Biochemist: The target is a non-specific lipid-transfer protein from Phaseoleae, with this sequence: MKRVSTFIVLLLTAAAMKPANGFSCVEAKLSLLACLPFLTSSQESPSSACCNAVSNVRASAPTKPELREACQCLTAAVGEFPNLDKDRAIQLPELCNVDVGFPLTKDIDCNTISL

The starting minibinder is: SEEEEQEEAEAAIEELIIMLEMMVKILKEAGKKRALRKAKKFLKEVKRILKEGKASPKVVAELEAKFEAISAAAQ

Structural biologist: Every structure here, and every gain, loss or tie in binding, is a computational estimate rather than a measurement.

Biochemist: Binder M23, in helix 1, rests against target L33. With M23K, would you predict a stronger or weaker binder?

Structural biologist: Far weaker. The variant has no reliable predicted placement on the target. Burying a charge against leucine is probably too costly.

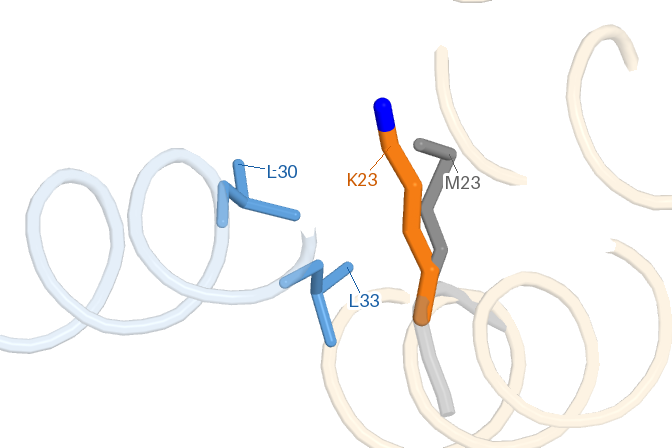
M23K laid onto the earlier pose near target L30 and L33, with the old side chain gray, the new one orange and target residues blue. Throughout, dashed lines are the polar contacts of just the one model drawn; the text counts only contacts that most of the models share.

Biochemist: Q75, at the binder's tail, touches target E27. Claim: Q75W and the current lead have about equal predicted binding. True or false?

Structural biologist: False; it is predicted to bind far worse. No trustworthy pose emerges, but the bulky ring may fit poorly beside the acidic E27.

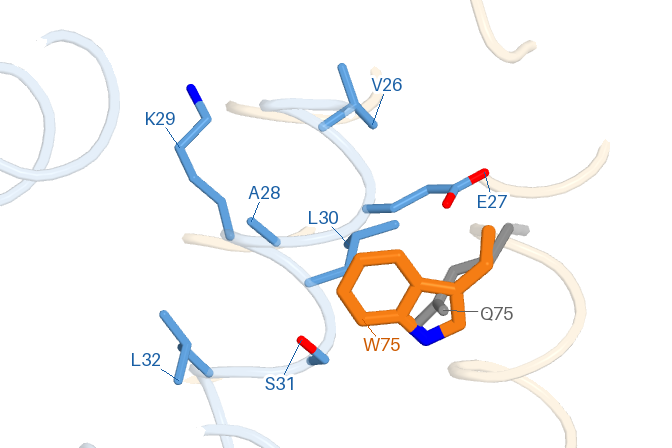
Q75W laid onto the earlier pose near target E27, L30 and S31.

Biochemist: Explain briefly how Q75H, replacing that same glutamine beside target E27, changes predicted binding.

Structural biologist: It erodes predicted binding. Histidine still meets E27, so the contacts don't explain the drop.

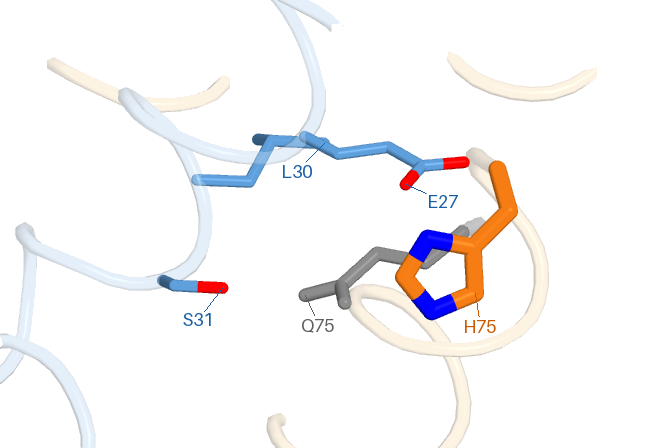
Q75H with target E27, L30 and S31.

Biochemist: M19, in binder helix 1, lies against target L36. Would M19K give a stronger or weaker binder in the prediction?

Structural biologist: Stronger, as modelled, and it becomes the current lead. Lysine keeps L36 and reaches target P37, while binder I18 also meets L36. Perhaps this site is open enough for lysine's carbon chain to cover the target while its charge stays in water.

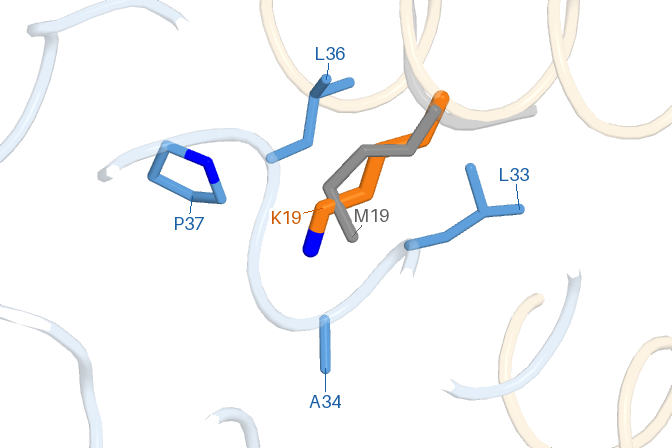
M19K with target L33, A34, L36 and P37.

Biochemist: Binder E15, also in helix 1, touches target P37. True or false: E15Y is expected to bind about as well as the current lead?

Structural biologist: False; it is expected to bind worse. Tyrosine touches target L36 and P37 and hydrogen-bonds to T40 and the L36 backbone, and contacts appear elsewhere too. But binder I18 loses L36 and K19 loses P37, so the ring may gain its place at its neighbours' expense.

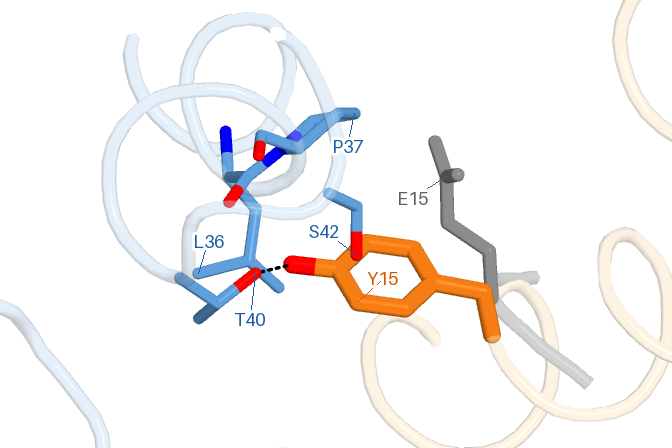
E15Y with target L36, P37, T40 and S42.

Biochemist: What does E15W, replacing that glutamate next to target P37, do to computed binding?

Structural biologist: It lowers computed binding. Tryptophan covers target L36, P37 and S42, but binder K19 trades P37 for L33, and M23 loses L33. Again, a large ring seems to unsettle the helix.

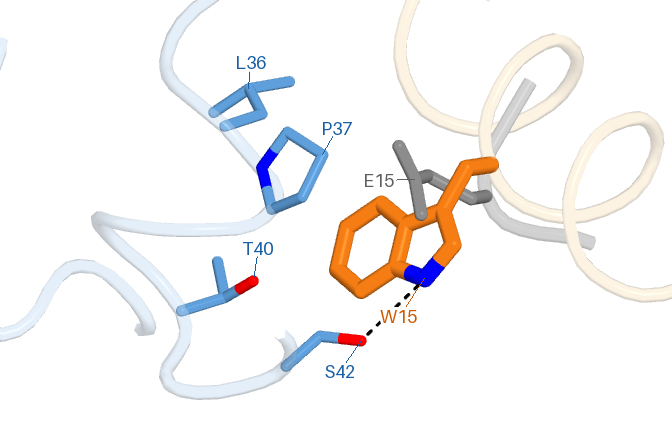
E15W with target L36, P37, T40 and S42.

Biochemist: L27, in binder helix 1, sits against target L30. Would you predict L27F to be stronger or weaker?

Structural biologist: Weaker, by prediction. Phenylalanine keeps L30 and binder K32 gains target V26, but binder K19, M23 and A30 lose target P37, L33 and V26, respectively. The extra bulk probably shifts the helix.

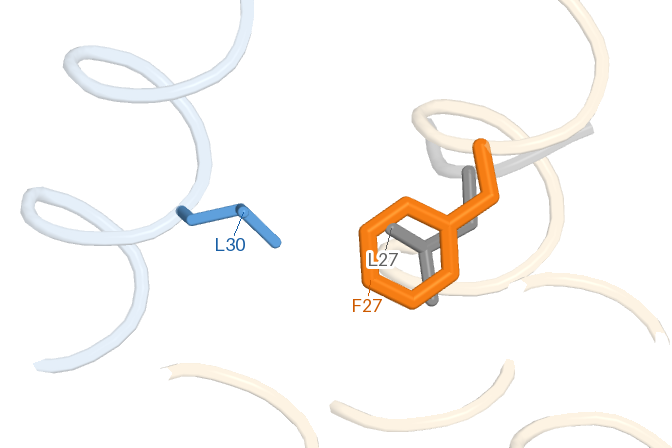
L27F with target L30.

Biochemist: Claim: Q75G, removing the binder side chain that touches target E27, leaves predicted binding about equal. True?

Structural biologist: False; predicted binding is worse. Glycine only grazes target E27 and L30, and binder K19 loses L36. The tail likely needs a side chain to hold it in place.

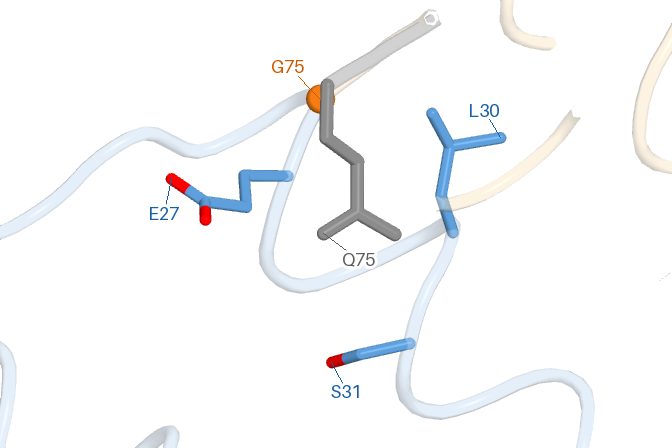
Q75G with target E27, L30 and S31.

Biochemist: I26, in binder helix 1, nestles among target K29, L30 and L33. How does I26H change modelled binding?

Structural biologist: Modelled binding falls sharply, and no dependable pose remains. A polar ring presumably cannot replace isoleucine in this largely greasy niche.

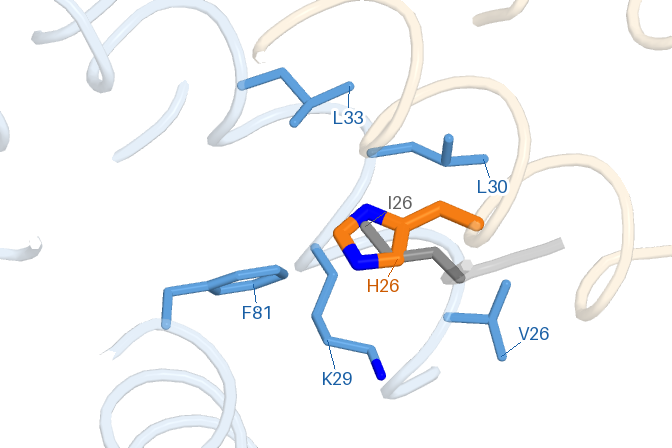
I26H with target V26, K29, L30, L33 and F81.

Biochemist: If Q75N shortens the binder glutamine beside target E27, is the predicted binder stronger or weaker?

Structural biologist: The prediction is weaker. Asparagine still touches E27, but binder M23 loses target L33. The shorter reach may subtly alter how the binder sits.

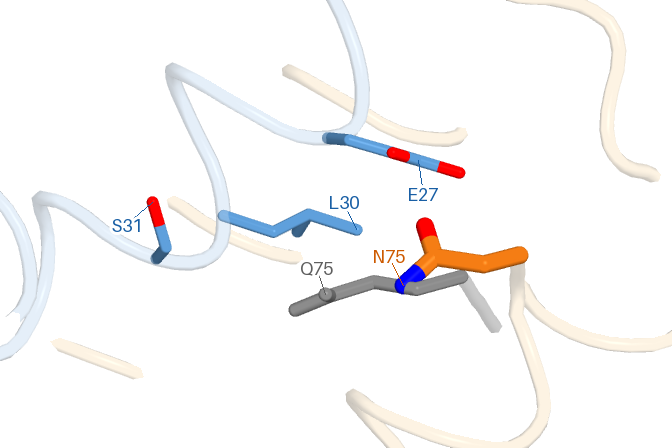
Q75N with target E27, L30 and S31.

Biochemist: F67, in binder helix 3, contacts target L33. Claim: F67Y and the current lead bind about equally in the model. True or false?

Structural biologist: False; it is modelled to bind better and becomes the current lead, keeping M19K. Tyrosine only brushes L33. Binder K32 gains target V26 and Q75 gains L30, while K19 loses P37 and M23 shifts from L33 to L30. A small reseating may help, though these mixed changes give no clear reason.

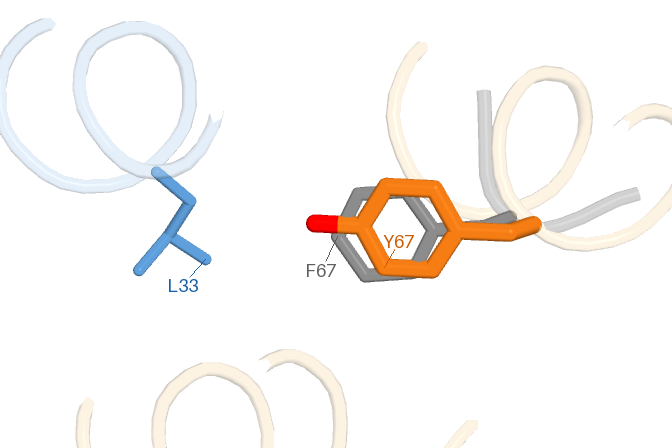
F67Y with target L33.

Biochemist: Back to binder I26, amid target K29, L30 and L33. What is the predicted effect of I26P?

Structural biologist: A large loss of predicted binding, with no credible pose. Proline lacks a backbone hydrogen-bond donor, so it probably distorts helix 1 as well as giving up isoleucine's nonpolar reach.

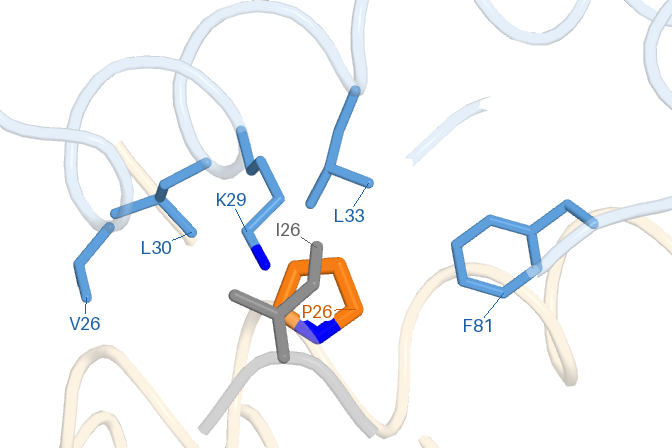
I26P with target V26, K29, L30, L33 and F81.

Biochemist: Binder M23 now leans on target L30. Would you expect M23Y to be stronger or weaker?

Structural biologist: I expect it to be much weaker. Tyrosine touches target L30 and L33, and binder M22 gains L84, but binder E15, L27 and K32 lose P37, L30 and V26, respectively. Considering lysine too, this site seems to need a flexible, uncharged side chain of modest bulk.

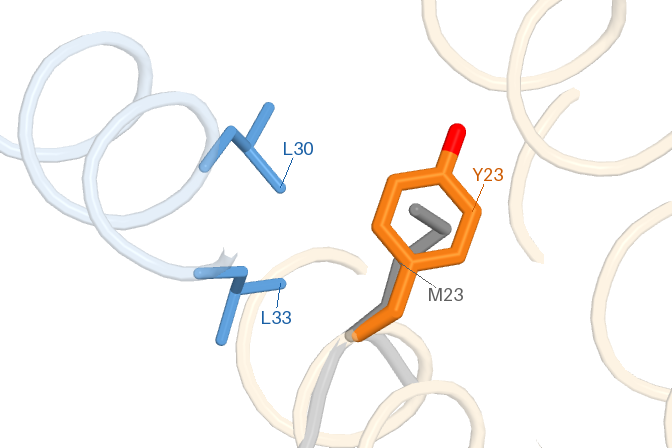
M23Y with target L30 and L33.

Biochemist: Claim: E15D, shortening the binder's acid beside target P37, leaves predicted binding about equal. True or false?

Structural biologist: True, about equal in the prediction, so the current lead stays. Aspartate keeps P37 and hydrogen-bonds to target S42, and binder M23 regains L33. The new bond may merely replace one with water.

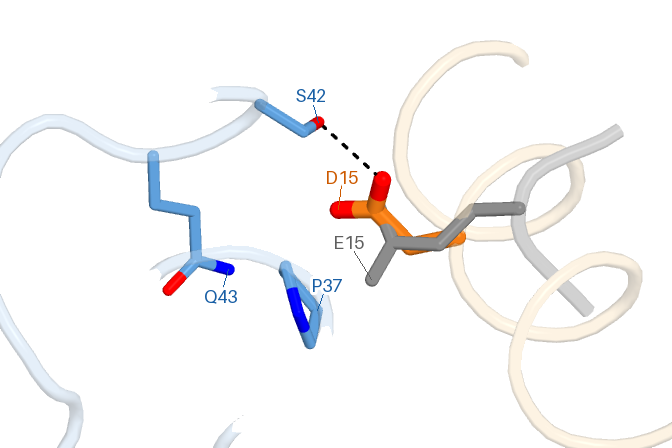
E15D with target P37, S42 and Q43.

Biochemist: A74, in binder helix 3, just skims target L30. How does A74V affect computed binding?

Structural biologist: It cuts computed binding severely. Valine also just skims L30, so the contacts offer no explanation. Its branching near the backbone may suit the helix poorly.

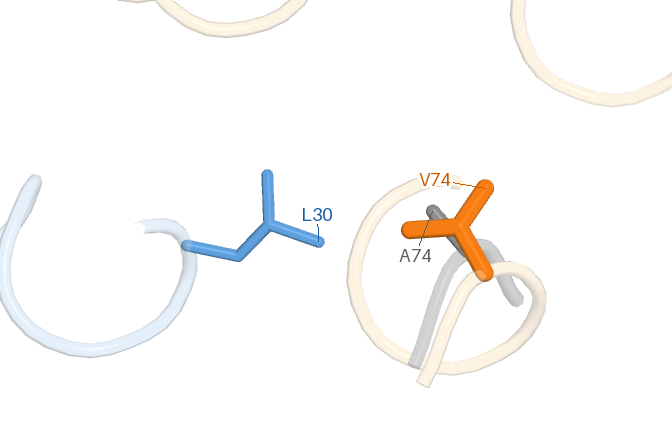
A74V with target L30.

Biochemist: And with A74L replacing that alanine at the edge of target L30, stronger or weaker in the model?

Structural biologist: Weaker in the model. Leucine reaches L30 properly, but binder Q75 loses target E27 and L30, and K32 loses V26. With both larger residues doing worse, alanine seems to suit the available space.

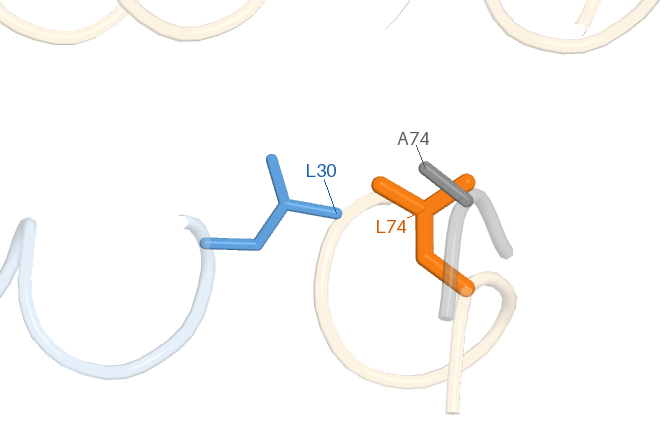
A74L with target L30.

Biochemist: Binder Q75 now touches target E27 and L30. True or false: Q75R is predicted to bind about as well as the current lead?

Structural biologist: False; it is predicted to bind better and becomes the current lead. Arginine touches the same residues. A long, flexible, positive side chain plausibly suits the acidic E27, although no salt bridge appears.

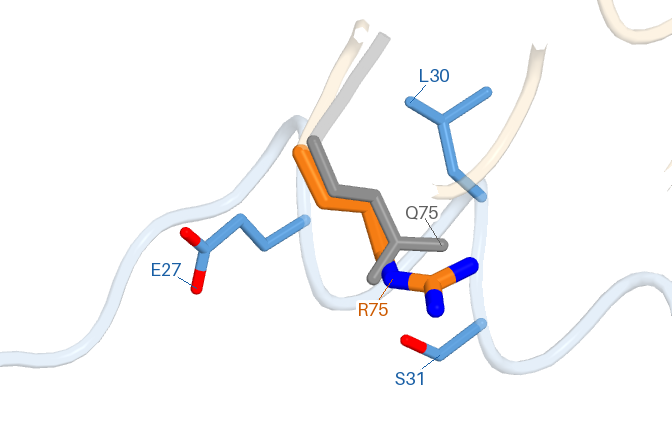
Q75R with target E27, L30 and S31.

Biochemist: Explain how E15M, replacing the binder glutamate against target P37, changes predicted binding.

Structural biologist: It boosts predicted binding, and the edit is kept. Methionine spans target L36 and P37 without costing other contacts. It likely offers nonpolar surface that the acids lack, with a flexibility that the rings lack.

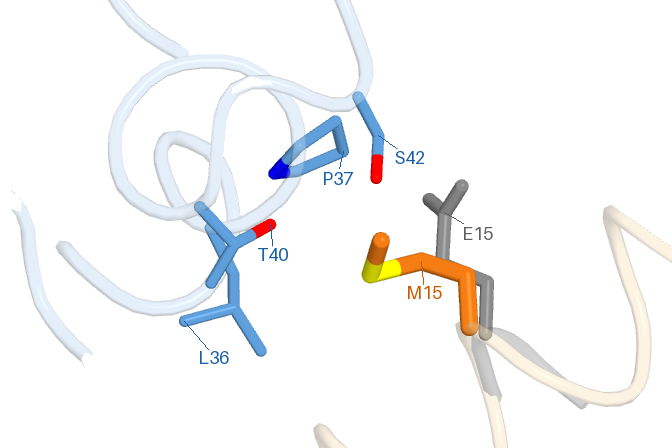
E15M with target L36, P37, T40 and S42.

Biochemist: Which design comes out best overall?

Structural biologist: The one combining M19K, F67Y, Q75R and E15M. It is predicted to bind far better than the start, with a confidently modelled interface. Its sequence is: SEEEEQEEAEAAIEMLIIKLEMMVKILKEAGKKRALRKAKKFLKEVKRILKEGKASPKVVAELEAKYEAISAAAR

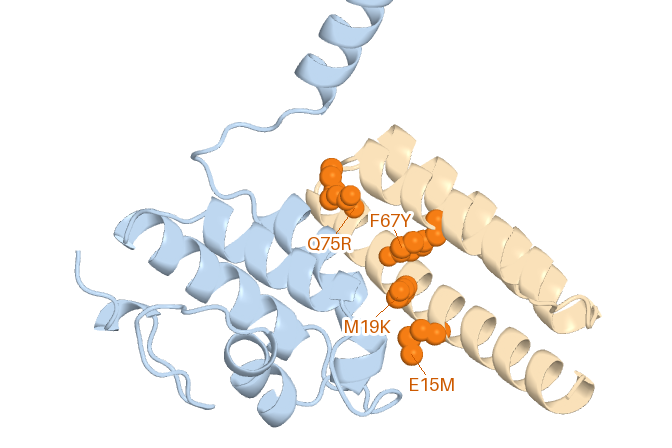
The final complex, with the target pale blue, the binder pale orange and side chains that differ from the start as orange spheres.

Biochemist: So what does this target want from a binder?

Structural biologist: The predictions favor a helix laid along its nonpolar stripe of V26, L30, L33, L36 and P37. At the centre, binder I26 meets target K29, L30 and L33, M23 and L27 cover L30, and M22 reaches L33, L36 and F81. Toward one end, binder M15, I18 and K19 gather around L36; toward the other, A30 and K32 touch V26. Binder K25 forms a salt bridge with target E80, and binder E29 with target K29, though E29 also sits near the like-charged E80.

They favor flexible nonpolar residues at binder positions 15 and 23, isoleucine at 26, leucine at 27, tyrosine at 67 and a small residue at 74. Long, positive side chains suit 19 and 75, with R75 finally resting on target L30. They argue against aromatic rings at 15, 23, 27 and 75, lysine at 23, histidine or proline at 26, more bulk at 74 and shorter residues at 75. Extra contacts at one position often bring no predicted gain when the neighbours lose theirs.